# Mutating a minibinder against a PI3K-ABD domain-containing protein

The target is a PI3K-ABD domain-containing protein from the fish group Clupeocephala, possibly just one domain of it.

Target sequence: MCKSFLLLKSILVDCLLPNGMILTLECLREATLITVKHELFKEARKYPLYHLLQEESSYIFVSVTQEAEREEFYDETRRLCDLRLFQAFLKVIEPVGNREEKILNREIGICLGLFRSYKHTVSFDNVL

The starting binder, 63 residues long: MSKKERKIVEKLARKTKARFLKRLKRLAELIKNSGGKARRKYIIIYRLMFGNYENFKRIVKAQ

Folding the sequences together gives this model.
């Protein structure tokens, strides 16, 4: 009985979605990132902005480790309890494939904003 | 968008704004009151959270 009860212990995880939503999930500590992501997108279907999300397979989680590193979790077979997260916090992002282009586009947008009164319609923030 | 759907989105936006601002305010206090590695960890979370909130504001405005 006692080991079984300890293995069922869950935690609340704040999840940031690419549609801008923040949702809190109750997850088992032993849940894999695959399971957490599936449950997250399942919960997100209940909200009016769900149609803005791509398929869950298009995304990975990013968070902050106890070593003060921003880490993108490409191995989604890992369990929450094994990630050494600083806080129970996960952000959903598209994998960084065009990071240099995104940084450049942000710099261009800032420069254009500084030299013109025109407010930006070019946004780097779609992938933060 | 129907009138009912607009009310649902507006309520969602108010609740979501409140949740983000509460968390951002708490993170700002933790950053102010910490140093070294702990402060760096809070700053990274703050940036991730702030970016998501700014994105949410743009999305809701576009609706």

The target's site lies mainly on strands, which carry hydrophobic Leu16, Ile22, Val64 and Phe89, with loops contributing Pro48, Leu49 and Phe86. The binder meets it with two helices. All structures and effects on binding here are computational predictions, not measurements.

Each design is compared with the parent sequence, the best so far, and its mutations are carried forward only where stated. Mutated residues are always the binder's, and the residues they touch are the target's.

## 1. R58K and I59M

On helix 2, Arg58 has no stable partner, while Ile59 rests against the target's Asn19. The design underperforms badly in silico. The binder adopts a different pose, with Lys58 against His120 and Met59 making no lasting contact. Losing Asn19 may matter, but the two mutations cannot be separated.

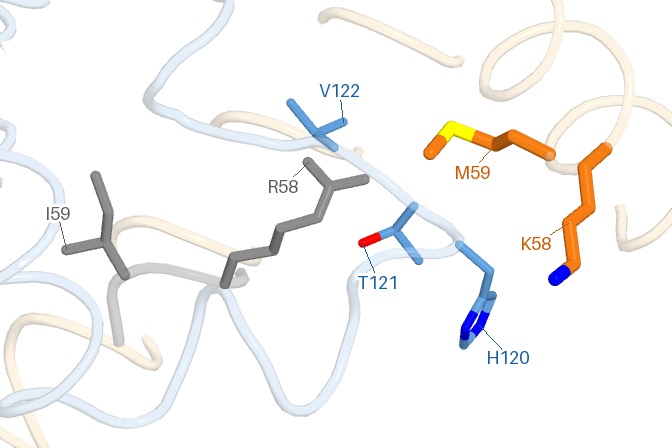
R58K and I59M near target His120, Thr121 and Val122, with the old binder overlaid on the new pose (old side chains gray, new orange, target blue). These views use one predicted model apiece and draw its polar contacts as dashes; only those that persist from model to model count as bonds in the text.

## 2. Y42T and M49L

Tyr42 touches the target's Phe86, and Met49, also on helix 2, touches Leu16 and Phe89. Predicted binding is much weaker. The binder cannot be placed reliably, so there are no new contacts to read. Shorter side chains may cover this hydrophobic surface poorly.

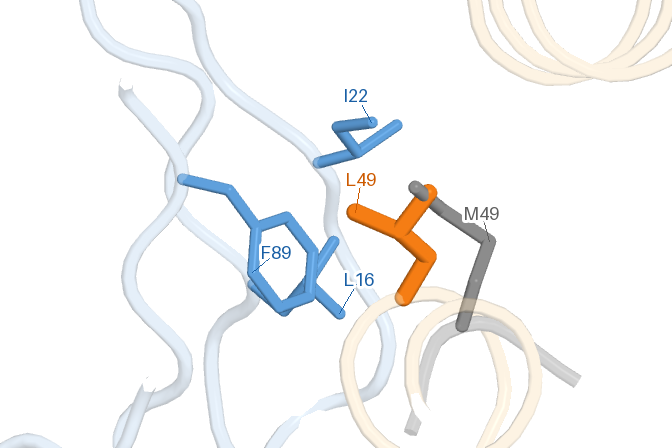
M49L, overlaid on the parent's pose, with target Leu16, Ile22 and Phe89.

## 3. F56Y and I59V

Late in helix 2, Phe56 lies over the target's Gly20 and Ile59 meets Asn19. The modelled interaction gets far weaker. Tyr56 still covers Gly20, while Val59 meets Leu52 instead. These modest contact changes do not explain so large a loss.

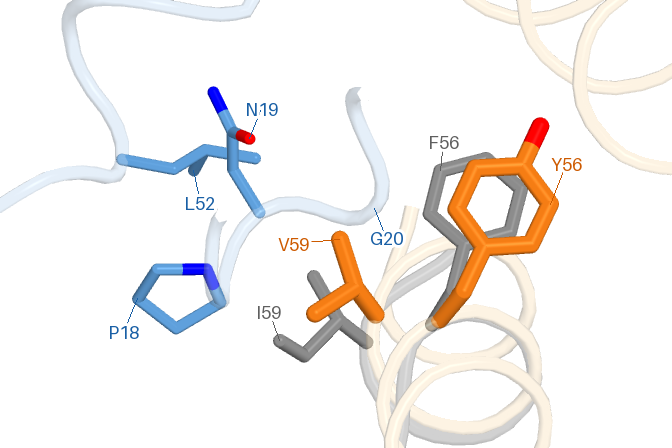
F56Y and I59V with target Asn19, Gly20 and Leu52, the old binder overlaid on the new pose.

## 4. K41W

Lys41 on helix 2 lies against the target's Val64, Gln66, Ala68 and Phe86 and hydrogen-bonds to the Gln66 backbone. With tryptophan, predicted binding is weaker. Trp41 bonds to the backbones of both Thr65 and Gln66 but loses Val64. A rigid ring probably fits this spot less well than a flexible chain.

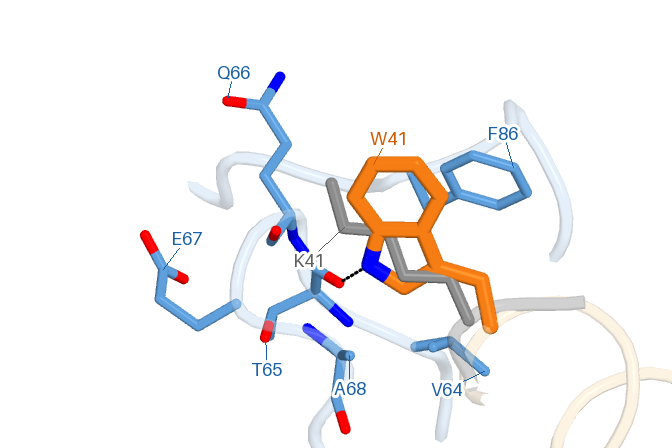
K41W among target Val64, Thr65, Gln66, Ala68 and Phe86.

## 5. F20N

From helix 1, Phe20 reaches the target's Leu16 and Ile22. This design falls far below the parent sequence in silico. No dependable pose emerges, plausibly because a small polar amide cannot replace an aromatic ring on two hydrophobic side chains.

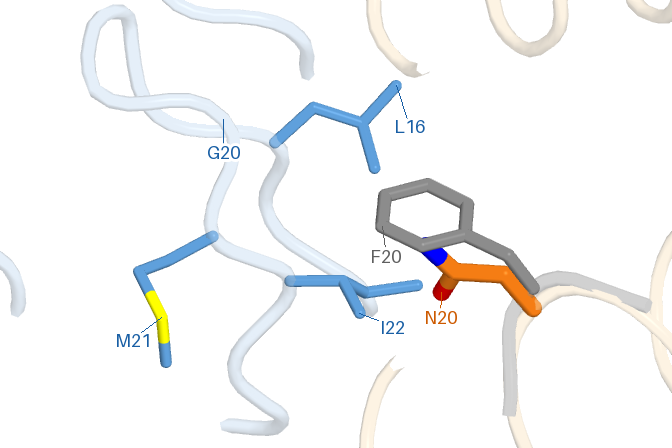
F20N, overlaid on the parent's pose, with target Leu16, Gly20 and Ile22.

## 6. K41L

Leucine replaces Lys41, which spans the target's Val64, Ala68 and Phe86 and bonds to the Gln66 backbone. The modelled interaction weakens sharply. Leu41 keeps only Ala68 and Phe86, the binder shifts, and its Leu12 leaves the target's Pro48. Unlike tryptophan, leucine has no side-chain hydrogen-bond donor, which may explain the larger loss.

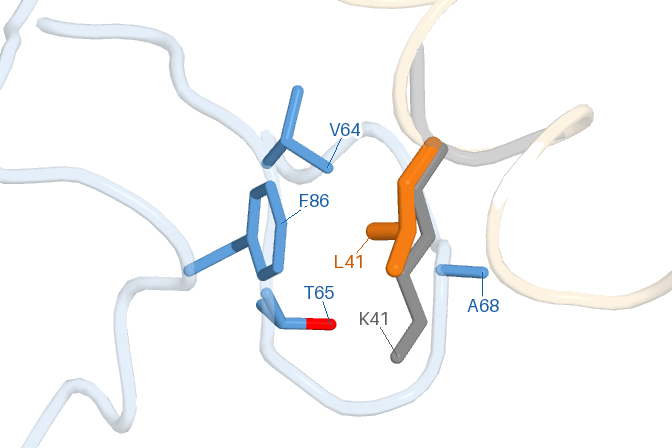
K41L with target Val64, Ala68 and Phe86, the old binder overlaid on the new pose.

## 7. V9Y and F56V

Val9 on helix 1 touches the target's Pro48, and Phe56 covers Gly20. Together, the mutations make predicted binding much weaker. The pose moves, with Tyr9 on Leu49 and Val56 on Gly20, and the binder's Gln63 loses Leu49. Either added bulk at position 9 or the missing ring at 56 could be responsible.

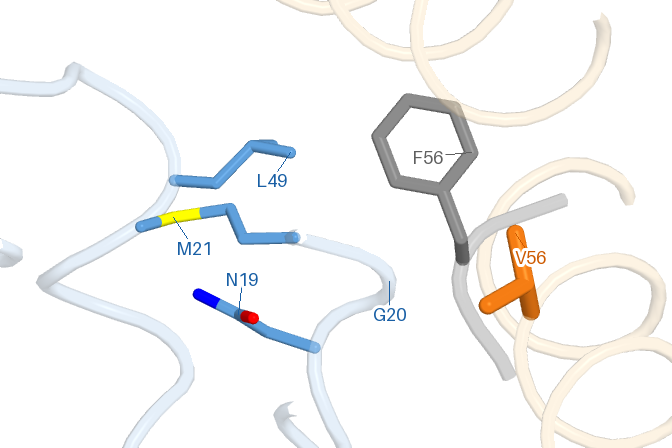
F56V beside target Asn19, Gly20, Met21 and Leu49.

## 8. R19K and R40H

Arg19 on helix 1 lies against the target's Ile22 and hydrogen-bonds to its backbone and to Thr24. Arg40 on helix 2 touches Ala68. In silico, the design underperforms by a wide margin. In a shifted pose, Lys19 keeps Ile22 but neither hydrogen bond, and His40 only grazes Ala68. Arginine's reach and multiple donors probably matter at one or both positions.

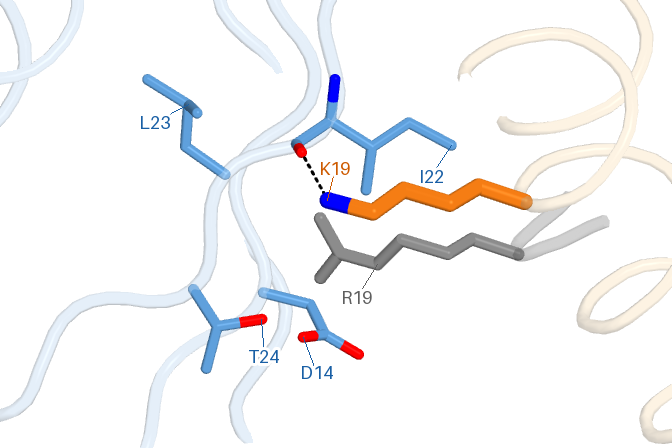
R19K beside target Asp14, Ile22 and Thr24.

## 9. N52D

Asn52 on helix 2 touches the target's Leu16 and Gly20 and hydrogen-bonds to the backbones of Gly20 and Met21. Predicted binding drops steeply. Asp52 keeps Leu16 and gains a salt bridge with Lys91, but both backbone bonds vanish and the binder moves. Aspartate cannot donate to backbone carbonyls as asparagine can, and the charge pair apparently does not compensate.

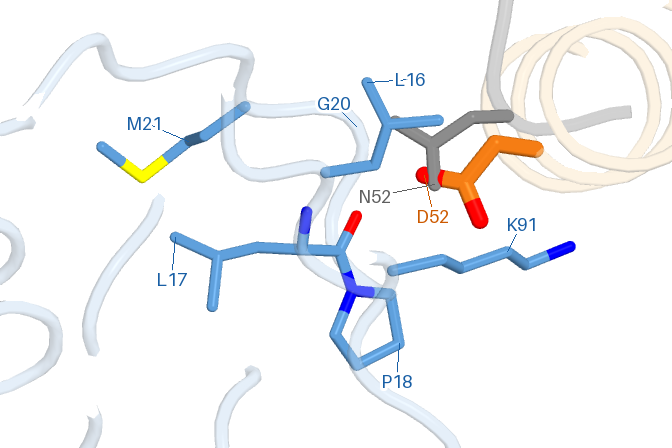
N52D among target Leu16, Gly20, Met21 and Lys91.

## 10. R23E and I45M

Arg23 on helix 1 forms a salt bridge with the target's Asp14 and touches Ile22. Ile45 on helix 2 sits among Val64, Phe86, Gln87 and Phe89. The design outperforms in silico and becomes the parent sequence.

Met45 keeps the same neighbours, while Glu23 has no stable contact. The binder's Arg19 takes over the salt bridge to Asp14, giving up its bond to the Ile22 backbone. Flexible methionine may fit the patch better, or the rearranged Arg19 may help; neither mutation can be credited alone.

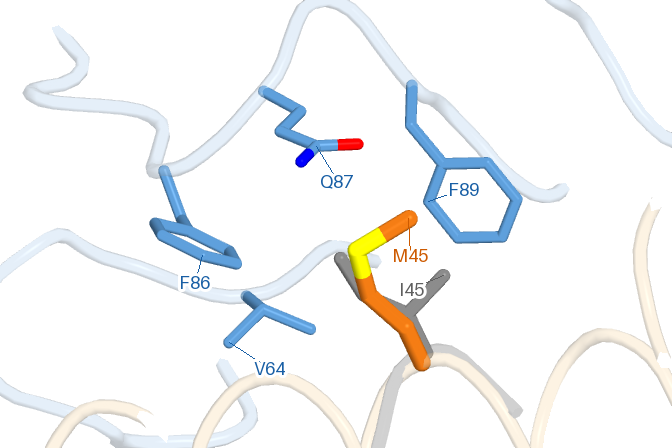
I45M among target Val64, Phe86, Gln87 and Phe89.

## 11. I44F

In the new parent sequence, Ile44 on helix 2 contacts the target's Val64, Glu69 and Arg70. The modelled interaction becomes much weaker. Phe44 keeps Val64 and Arg70 and trades Glu69 for Ala68. The ring may be too bulky, though the contacts alone do not account for the loss.

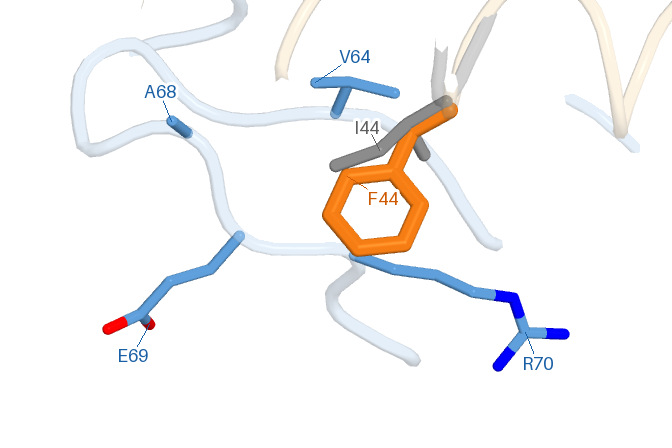
I44F beside target Val64, Ala68, Glu69 and Arg70.

## 12. L48T

Leu48 on helix 2 leans on the target's Phe89 and Lys91, and its backbone hydrogen-bonds to Lys91. Threonine leaves predicted binding far weaker. The pose becomes uncertain. Short, polar and less suited to helices, threonine probably cannot reproduce leucine's packing.

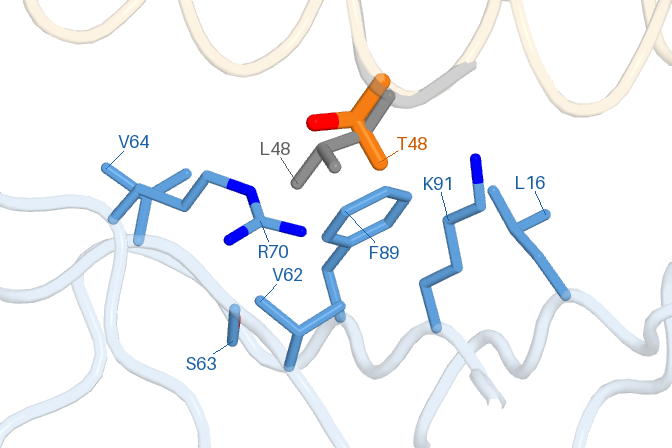
L48T, overlaid on the parent's pose, with target Val62, Val64, Phe89 and Lys91.

## 13. M45E

Met45 occupies the target patch formed by Val64, Phe86, Gln87 and Phe89. This design underperforms heavily in silico. No reliable placement is found, likely reflecting the cost of burying a negative charge on a mostly hydrophobic surface.

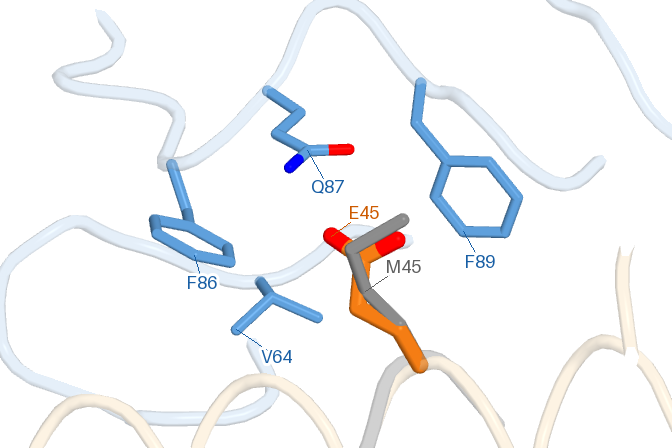
M45E, overlaid on the parent's pose, with target Val64, Phe86, Gln87 and Phe89.

## 14. L12F

In the parent sequence, Leu12 on helix 1 touches only the target's Pro48. The modelled interaction gets stronger, and L12F is carried forward. Phe12 reaches Met21 and Tyr47 as well as Pro48, so the larger ring seems to bridge strand and loop. Elsewhere, the binder's Phe20 gains Leu16, its Met49 gains Ile22, and its Asn52 bonds to the Met21 backbone.

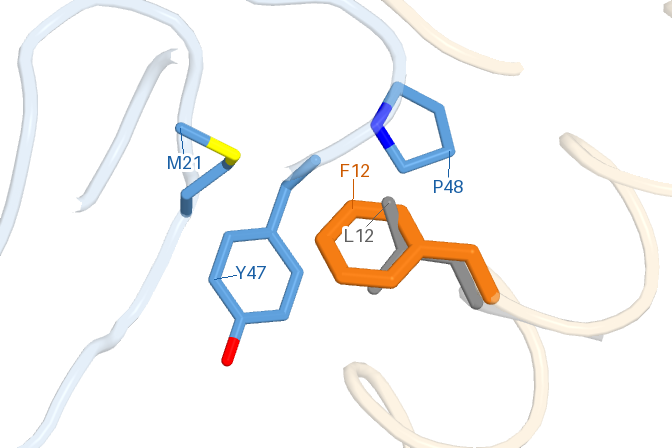
L12F beside target Met21, Tyr47 and Pro48.

## 15. K41R

Lys41 still contacts the target's Val64, Gln66, Ala68 and Phe86. With arginine, predicted binding is essentially unchanged, and the parent sequence keeps lysine. Arg41 retains Val64, Ala68, Phe86 and the Gln66 backbone bond. Taken with tryptophan and leucine, this suggests the position suits a long, flexible chain ending in a donor.

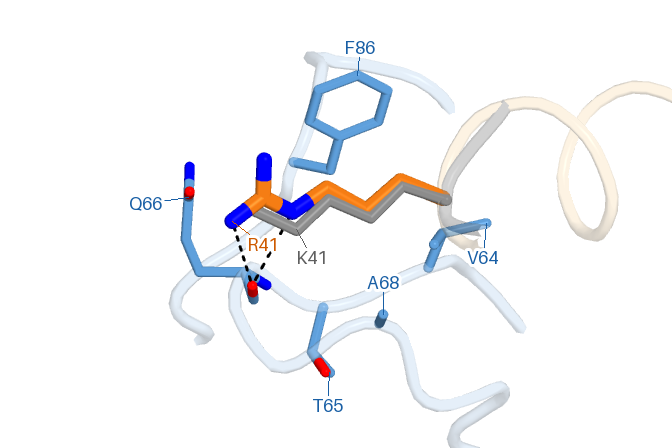
K41R among target Val64, Gln66, Ala68 and Phe86.

## 16. V9L

Val9 on helix 1 now rests on the target's Leu49. Predicted binding is stronger, so V9L joins the parent sequence. Leu9 keeps that partner, and the binder's Phe56 and Ile59 now reach it too. The longer side chain may help close a hydrophobic cluster around this loop residue.

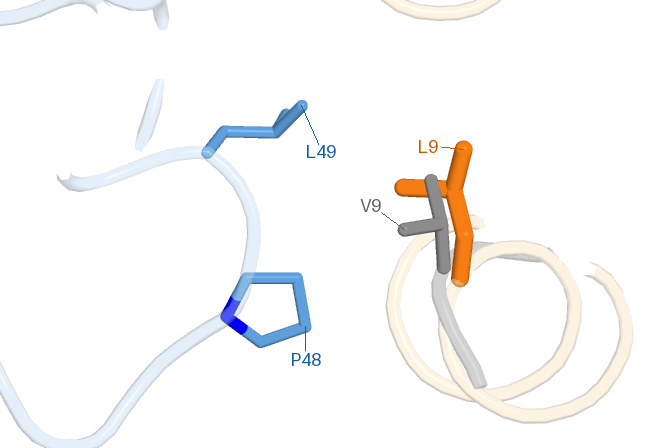
V9L beside target Pro48 and Leu49.

## 17. F12L

Phe12, which contacts the target's Met21, Tyr47 and Pro48, reverts to leucine. The design underperforms in silico, and phenylalanine stays. Leu12 holds Met21 and Pro48 but misses Tyr47. The binder's Asn52 also loses a bond to the Leu17 backbone, and its Phe56 leaves Leu49. Phenylalanine is thus favored in two backgrounds, probably for its reach to Tyr47.

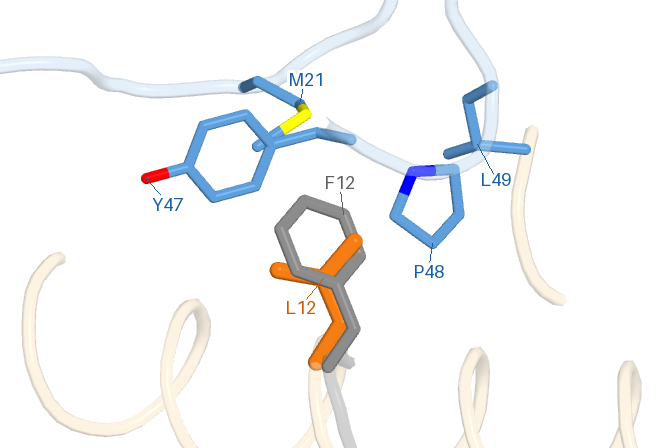
F12L beside target Met21, Tyr47, Pro48 and Leu49.

## What this target wants from a binder

Design 16 is the best overall. It carries V9L, L12F, R23E and I45M, with a confidently modelled interface and much stronger predicted binding than the start.

Final sequence: MSKKERKILEKFARKTKARFLKELKRLAELIKNSGGKARRKYIIMYRLMFGNYENFKRIVKAQ

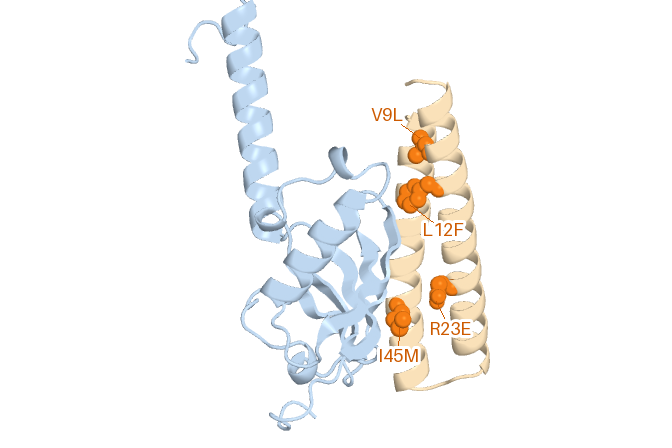
The final complex, with the target pale blue, the binder pale orange and the side chains that differ from the start as orange spheres.

The predictions favor a hydrophobic core of binder residues: Ile44, Met45 and Leu48 over the target's Val64 and Phe89 region, and Phe20 over Leu16 and Ile22, probably helped by the binder's Met49. Against the target loop from Tyr47 to Leu49, they favor phenylalanine at binder position 12 and leucine at 9.

Around this core, they favor hydrogen-bond donors: lysine or arginine at 41 and asparagine at 52, each reaching target backbone. The binder's Arg19, Phe56 and Ile59 also look worth keeping, though they change only in paired mutations. Its Glu23 sits near the like-charged target Asp14 and has no demonstrated benefit of its own.

The predictions disfavor polar or charged replacements at 20, 45 and 48, phenylalanine at 44, leucine or tryptophan at 41, and trading the backbone bonds of position 52 for a salt bridge.